The surface this antibody Fv covers is mostly helical, broken by a short loop, and mixes exposed hydrophobic side chains with charged and amide groups. It belongs to a putative Fis-like DNA-binding protein from Betaproteobacteria.

Target sequence: MMKQYFKDLDGEKPCDIYDMVVNCVEKPLLEVVMFHAQGNQTRAAELLGINRNTLRKKLQEHGIE

Starting binder: VH: EVQLVQSGAEVKKPGASVKVSCKASGYISGLDILHWVRQAPGQGLEWIGGILLGTSFSVYRRKFQGRVTMTADTSTSTVYMELSSLRSEDTAVYYCARLKSDDSETVWGQGTLVTVSS VL: DVQVTQSPSSLSASVGDRVTITCRSSQSIKSVNLGNLLSWYLHKPGKAPQLLIYEASNRASGVPDRFSGSGSGTDFTLTISSLQPEDFATYYCMQTFRSSYTFGQGTKVEIK

The predicted pose of the binder on its target:
């Protein structure tokens, strides 16, 4: 299975696998954290350990904002 | 500023469902959370649940899980709360609210009386 | 769910009195990143609830200095240093720990 997967990726960068997994879990994470932070982006960014501009970009990428 | 305007009073029979609307006017974003809180006659305030407007992600109080559904229509800035399998103890004034940590951002709707009687 | 219990359920007081209301949670509601997730509300019949105190001790905008909050973890107190005629109302604590919102049962403050 892994050998066949990497053969199918020949000519593509394997870093796409990491991004696919992160994006699948990132939206539910953002929803839970935004709810916990009561809609406050500054508090949500503090909970996530990222800056507010990075959080805003992620919210937009996931269609939350 | 932001105002929350709710639909009118409802009278329902036991076993029916009720759907209350809450329309936001003024600036409101998909990052805001609208909550529903009720007060039965002679009782205190009771939180029902909340909804994240941008995705309709919702959290419900365990007591209401399975009987309540919250939805949002972002095109009309309106949130709905539907409560099913109504009982007489569901008679209450239902409020929608944006519950924030400082007063300048905390807003409550005017309340909607739902009466459940035979 | 985290439960919060207020004491007393009601009290009678005169204008100028110092009033103390307590709220106890069934578990600690102190968040490492967000502080003590406890708010106090004032509610009068026919009006929407009004936020008085957030994060246990911070007065909301426009709330008079006579209102103060204190406490941490499980035990919280709202104090009205000198009761005014407009303060006769029902007071609620509310916790928001772990995205679960729970109100206390309320404390009715009545004129003696």

Every structure and outcome here is computed, and none has been measured. Numbering runs sequentially along each chain. Binder residues carry VH or VL, and all others belong to the target. Each candidate is compared with its parent sequence, the best design so far.

We begin with VH F57Y and VL Y101S. VH Phe57, in CDR-H2, lies against target Glu31, Val32 and Phe35, while VL Tyr101, in CDR-L3, grazes Phe35 and Gln38. Are these substitutions likely to hurt the interaction?

Prediction: No, it probably stays the same, and the parent sequence is kept. Tyrosine preserves the ring's contacts, suggesting room for a hydroxyl. VL Ser101 makes no lasting contact, VL Leu34 leaves Leu47, and VL Thr96 loses its hydrogen bond to Gln38.

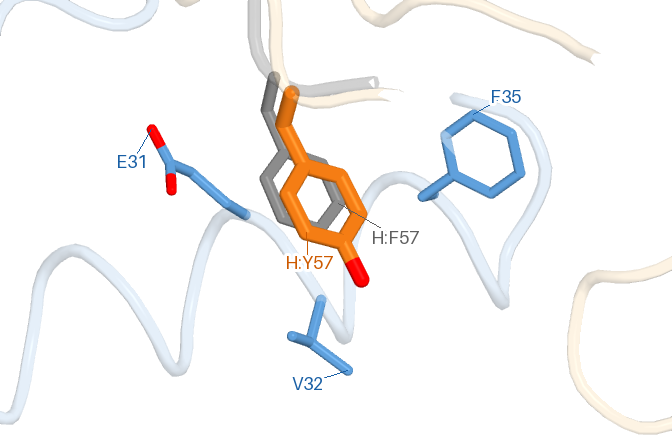
VH F57Y beside Glu31, Val32 and Phe35, with the old side chain gray, the new one orange and target residues blue. Dashes in these pictures mark polar contacts in a single prediction; some don't hold up in repeat predictions, and the text doesn't count them.

Now take VH I33R with VH L52I. VH Ile33, in CDR-H1, rests on Phe35 and Gln38, and VH Leu52, in CDR-H2, on Glu31. Which word fits this candidate's binding: stronger or weaker?

Prediction: Much weaker, as modelled, so both are dropped. No reliable pose emerges. A long, charged arginine may sit badly against Phe35, although isoleucine's branching near the backbone could also disturb the fit.

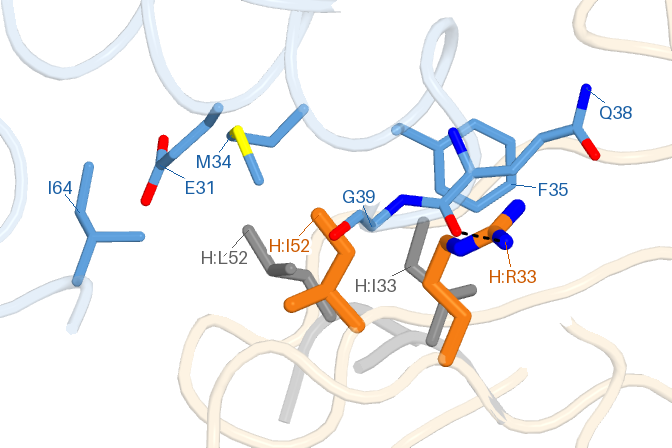
VH I33R and VH L52I, with target residues including Glu31, Phe35 and Gln38.

Consider VH G54A and VH S101N. VH Gly54, in CDR-H2, brushes Gly63 and Ile64, while VH Ser101, in CDR-H3, just reaches Gln38 and Arg43. Is the binder improved?

Prediction: It appears so, and both enter the parent sequence. The new methyl group meets Ile64, and the backbone of VH Asn101 hydrogen-bonds to Gln38. VH Lys100 gains a bond to the Gln38 backbone as VL Thr96 loses its bond to that residue. Added hydrophobic packing, better anchoring of the target loop, or both could explain the gain.

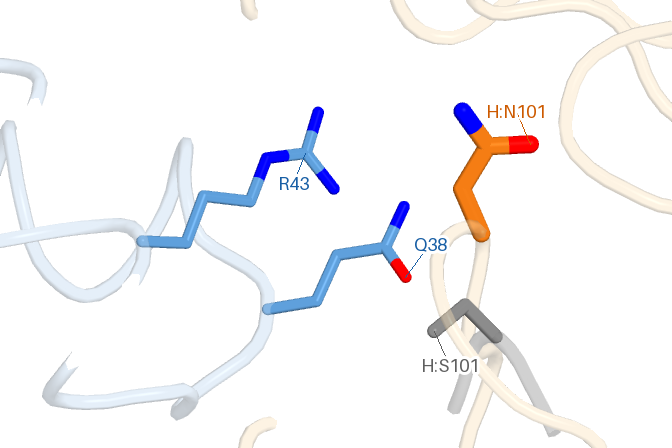
VH S101N beside target Gln38 and Arg43.

The next candidate combines VH A54G, VH D102S and VL L37Y. VH Ala54 touches Ile64, VH Asp102 in CDR-H3 hydrogen-bonds to Asn40, and VL Leu37 in CDR-L1 skims Arg43. Would you expect the interaction to suffer?

Prediction: Yes, it likely does, and the parent sequence stands. VL Tyr37 reaches His36 and Arg43, hydrogen-bonding to the latter, but VH Gly54 scarcely meets Ile64 and VH Ser102 lets go of Asn40. Those losses may outweigh what the tyrosine adds.

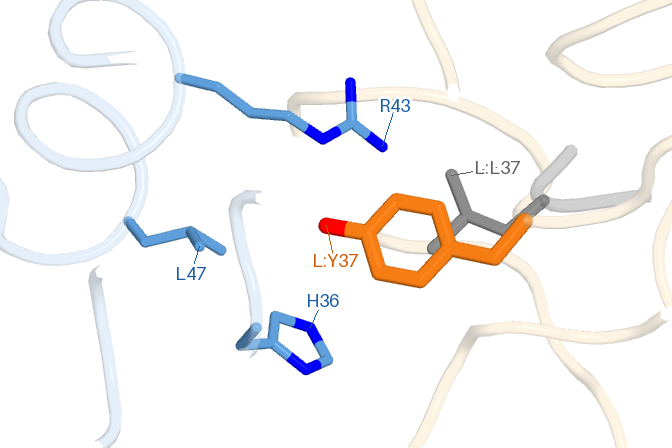
VL L37Y with target His36, Arg43 and Leu47.

Suppose we have VH A54V and VL L34Y. The alanine sits against Ile64, and the CDR-L1 leucine lies on Arg43 and Leu47. Stronger binding, or weaker?

Prediction: Weaker binding is expected, and neither is kept. The complex cannot be placed with confidence, so contacts offer no explanation. Both side chains grow, and either might crowd its site.

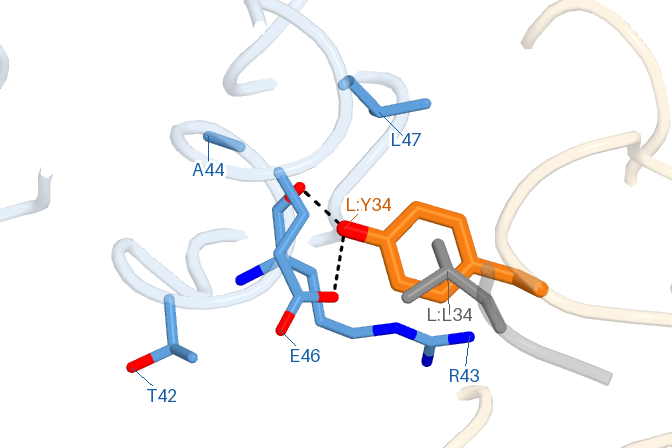
VL L34Y near target residues including Arg43, Glu46 and Leu47.

VH F57V and VH D102L replace the ring lying across Glu31, Val32 and Phe35 and the aspartate bonded to Asn40. Does this make a better binder?

Prediction: It appears not; predicted binding worsens sharply, and the parent sequence stays. There is no trustworthy pose to inspect. Valine probably cannot cover the helix as a ring does, and a leucine side chain cannot hydrogen-bond.

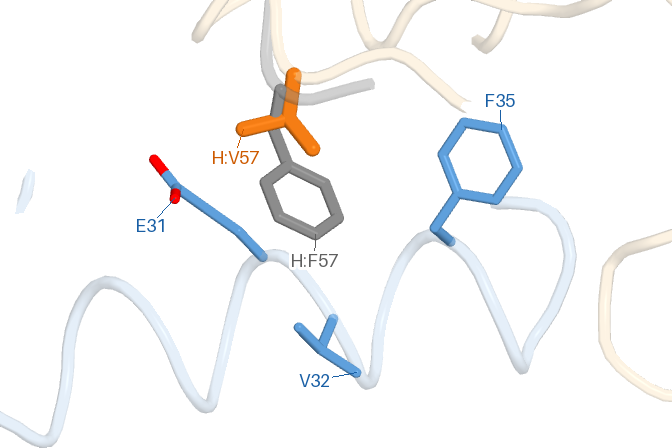
VH F57V with target Glu31, Val32 and Phe35.

Turn to VH L52K and VH T55F, both in CDR-H2. The leucine touches Glu31, while the threonine hydrogen-bonds to Glu31 and packs against it and Ile64. Is this pair likely to do harm?

Prediction: Yes, probably a great deal, so it is discarded. Lysine near a glutamate may sound attractive, yet no convincing pose forms. Phenylalanine trades a bonding hydroxyl for bulk, and the lysine may bring charge too close to hydrophobic Met34 and Ile64.

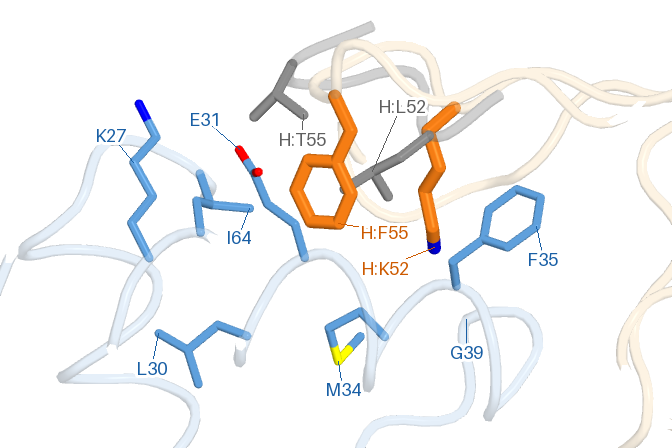
VH T55F and VH L52K, with target residues including Glu31, Met34 and Ile64.

Here VH L31N comes with VH F57I and VL L34F. VH Leu31, in CDR-H1, nestles among target Met34, Gln41, Leu59, Ile64 and Glu65. VH Phe57 covers Glu31, Val32 and Phe35, and VL Leu34 covers Arg43 and Leu47. Would you call the result stronger or weaker?

Prediction: Far weaker in the model, and nothing carries forward. The pose is uncertain. Polar asparagine seems ill suited to a largely hydrophobic patch, but the lost VH ring or the added VL ring could matter as much.

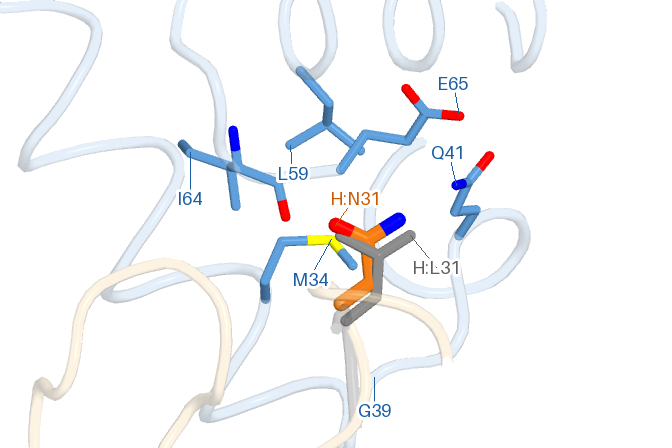
VH L31N among target residues including Met34, Leu59 and Ile64.

Next come VH I33V and VH D102G. The isoleucine contacts Phe35 and Gln38, and the aspartate hydrogen-bonds to Asn40. Do these substitutions improve the binder?

Prediction: They appear to, giving a new parent sequence. VH Val33 keeps both contacts, while VH Gly102 only brushes Asn40 and Arg43. VH His35 now hydrogen-bonds to Gln38, and VH Leu52 reaches Met34. VH Asn101 gives up its backbone bond to Gln38, and its side chain replaces VH Lys100 in bonding to the Gln38 backbone. Smaller residues may let their neighbours settle closer.

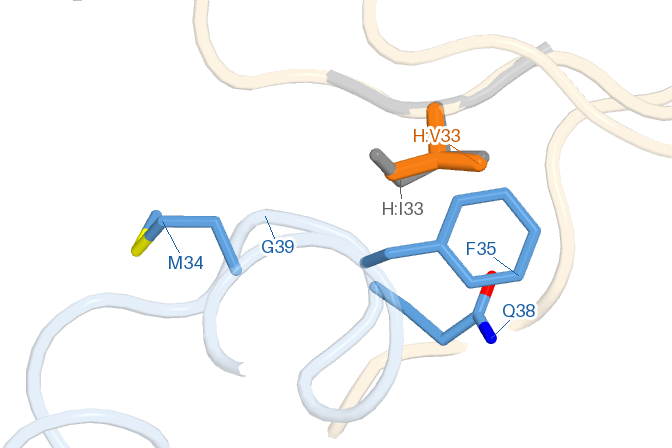
VH I33V with target Met34, Phe35, Gln38 and Gly39.

Take VH A54S, where alanine meets Ile64, together with VL L34G, where leucine meets Arg43 and Leu47. Can you tell whether they are likely to hurt?

Prediction: Yes, they likely do, and both are set aside. VH Ser54 hydrogen-bonds to the Ile64 backbone, but VL Gly34 has no stable contact. VH Asn101 loses its hold on Gln38 and Asn40, while VH Lys100 regains its bond to the Gln38 backbone. The new polar contacts apparently cannot repay these losses.

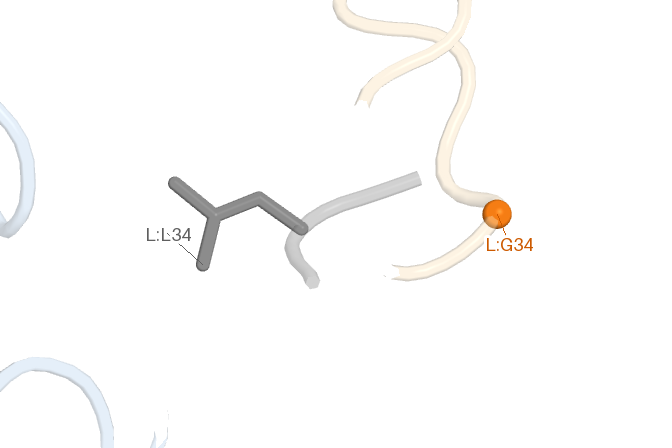
VL L34G, with the old binder laid onto the new pose and no target residue near enough to draw.

Now consider VH V59L and VL S99A. VH Val59, in CDR-H2, leans on Phe35, and VL Ser99, in CDR-L3, at this stage lightly touches His36. Pick a word for the binding: stronger or weaker?

Prediction: Stronger, as computed, and both join the parent sequence. VH Leu59 stays on Phe35, which VH Trp47 and VL Tyr101 now also pack against. The backbone of VL Ala99 hydrogen-bonds to His36. Fuller enclosure of the target's aromatic ring is a plausible reason, though neither substitution is tested alone.

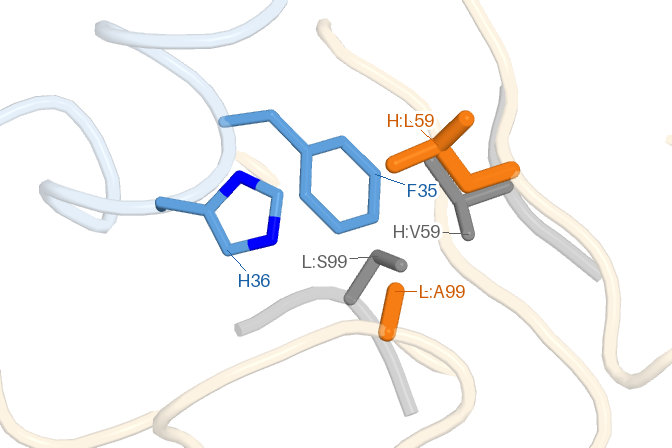
VH V59L and VL S99A beside target Phe35 and His36.

This candidate carries VH K100P, VL N33S and VL S100P. VH Lys100, in CDR-H3, grazes Gln38. VL Asn33, in CDR-L1, rests on Glu46 and hydrogen-bonds to its backbone, while VL Ser100, in CDR-L3, has no regular target partner. Is the binder better for it?

Prediction: It appears so, and all three are retained. VH Pro100 still only grazes Gln38, VL Pro100 has no lasting contact, and VL Ser33 touches Glu46 without the bond. The VH Asn101 backbone gains a bond to Arg43, while VH Leu99 leaves Gln38 and VL Ala99 loses its His36 bond. These contacts hardly explain the gain; perhaps the prolines stiffen their loops in a useful shape.

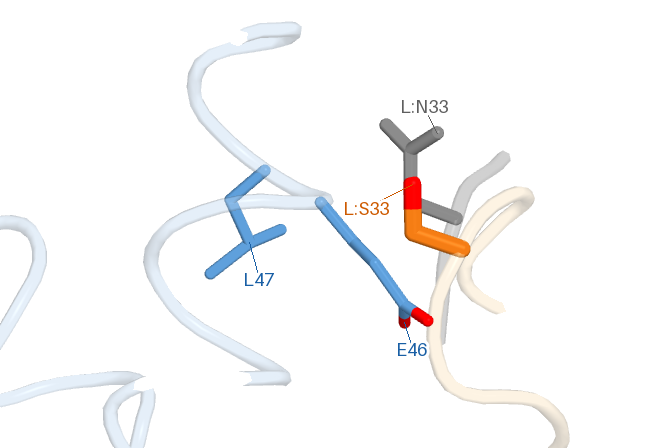
VL N33S with target Glu46 and Leu47.

Look at VH L52W with VH F57Y. The leucine lies against Glu31 and Met34, and the phenylalanine against Glu31, Val32 and Phe35. Should we expect damage to the interaction?

Prediction: No, it probably stays level, and the parent sequence is unchanged. Both residues keep the old contacts, and VH Trp52 extends to target Leu59 and Ile64. However, VH Leu31 loses those same two partners and VH Ala54 loses Ile64, so packing seems merely to be redistributed.

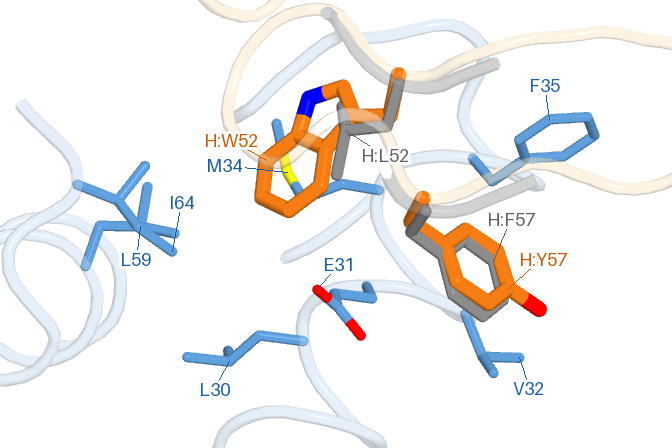
VH L52W and VH F57Y, with target residues including Glu31, Met34, Phe35, Leu59 and Ile64.

Another candidate pairs VH N101S with VL A99V. VH Asn101 packs against Gln38 and Asn40, hydrogen-bonds to the Gln38 backbone, and bonds through its own backbone to Asn40 and Arg43. VL Ala99 just reaches His36. Is binding stronger or weaker?

Prediction: Neither; it is modelled as about equal, so the parent sequence stays. VH Ser101 keeps the Gln38 packing and Asn40 bond, loses the Arg43 bond, and bonds to the backbone of Ala37 instead of Gln38. VH Leu99 returns to Gln38, and VL Val99 only skims Phe35 and His36. The exchanges seem to balance.

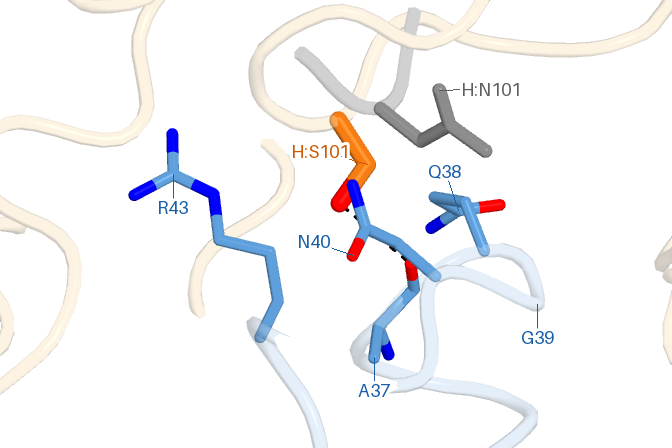
VH N101S beside target Ala37, Gln38, Gly39, Asn40 and Arg43.

Now weigh VH D32S, VH A54Y and VH G102V. VH Asp32, in CDR-H1, brushes Gly39, VH Ala54 sits on Ile64, and VH Gly102 has slight contact with Arg43. Is this an improvement?

Prediction: It appears not; computed binding is far worse, and none is kept. VH Tyr54 spreads over Gly63, Ile64 and Glu65, and VH Val102 presses on Arg43, while VH Ser32 makes no consistent contact. VH Leu31 loses target Leu59, and VH Asn101 loses its Arg43 bond. The added bulk may displace better-placed neighbours.

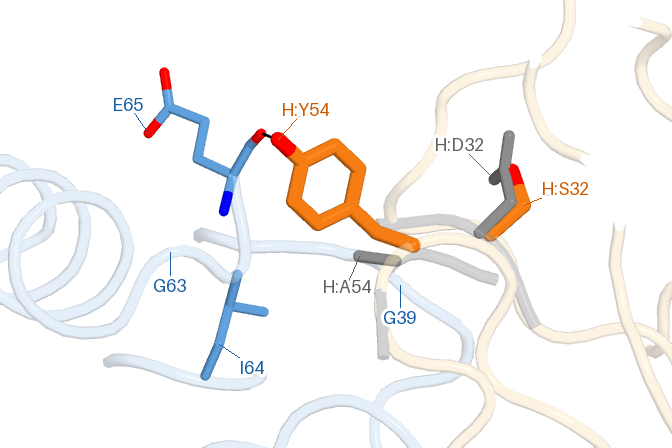
VH A54Y and VH D32S with target Gly39, Gly63, Ile64 and Glu65.

The best design therefore carries VH I33V, G54A, V59L, K100P, S101N and D102G, with VL N33S, S99A and S100P. It is predicted to bind far better than the start, and its interface is modelled with confidence.

Final binder: VH: EVQLVQSGAEVKKPGASVKVSCKASGYISGLDVLHWVRQAPGQGLEWIGGILLATSFSLYRRKFQGRVTMTADTSTSTVYMELSSLRSEDTAVYYCARLPNGDSETVWGQGTLVTVSS VL: DVQVTQSPSSLSASVGDRVTITCRSSQSIKSVSLGNLLSWYLHKPGKAPQLLIYEASNRASGVPDRFSGSGSGTDFTLTISSLQPEDFATYYCMQTFRAPYTFGQGTKVEIK

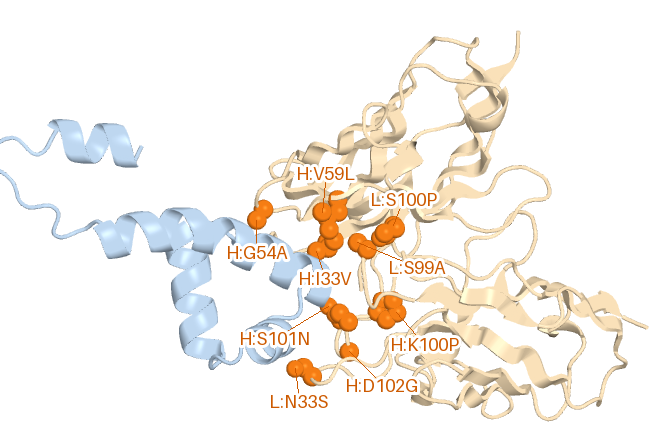
The whole final complex, with the target pale blue, the binder pale orange and side chains that differ from the start as orange spheres.

So what does this target want? Because substitutions always come in groups, preferences at single positions remain inferences. The predictions favor hydrophobic cover for Met34 and Ile64 from VH Leu31, helped by VH Leu52 and a small alanine at VH 54, with VH Thr55 hydrogen-bonding to Glu31. Around Phe35 they favor phenylalanine or tyrosine at VH 57, supported by VH Val33, VH Leu59 and VL Tyr101.

Along the loop from Gln38 to Asn40, they favor hydrogen-bonding partners: VH His35, VH Asp103, VL Tyr101 and asparagine or serine at VH 101, with glycine at VH 102 leaving room. Arg43 takes a salt bridge from VL Glu55 and packing from VL Leu34.

The predictions argue against positive charge at VH 33 or 52, a polar residue at VH 31, bulk at VH 54, 55 or 102, removing the ring at VH 57, and replacing VL Leu34 with glycine or an aromatic. Overall, they favor modest changes that let neighbouring residues fit together over large side chains that gain contacts of their own.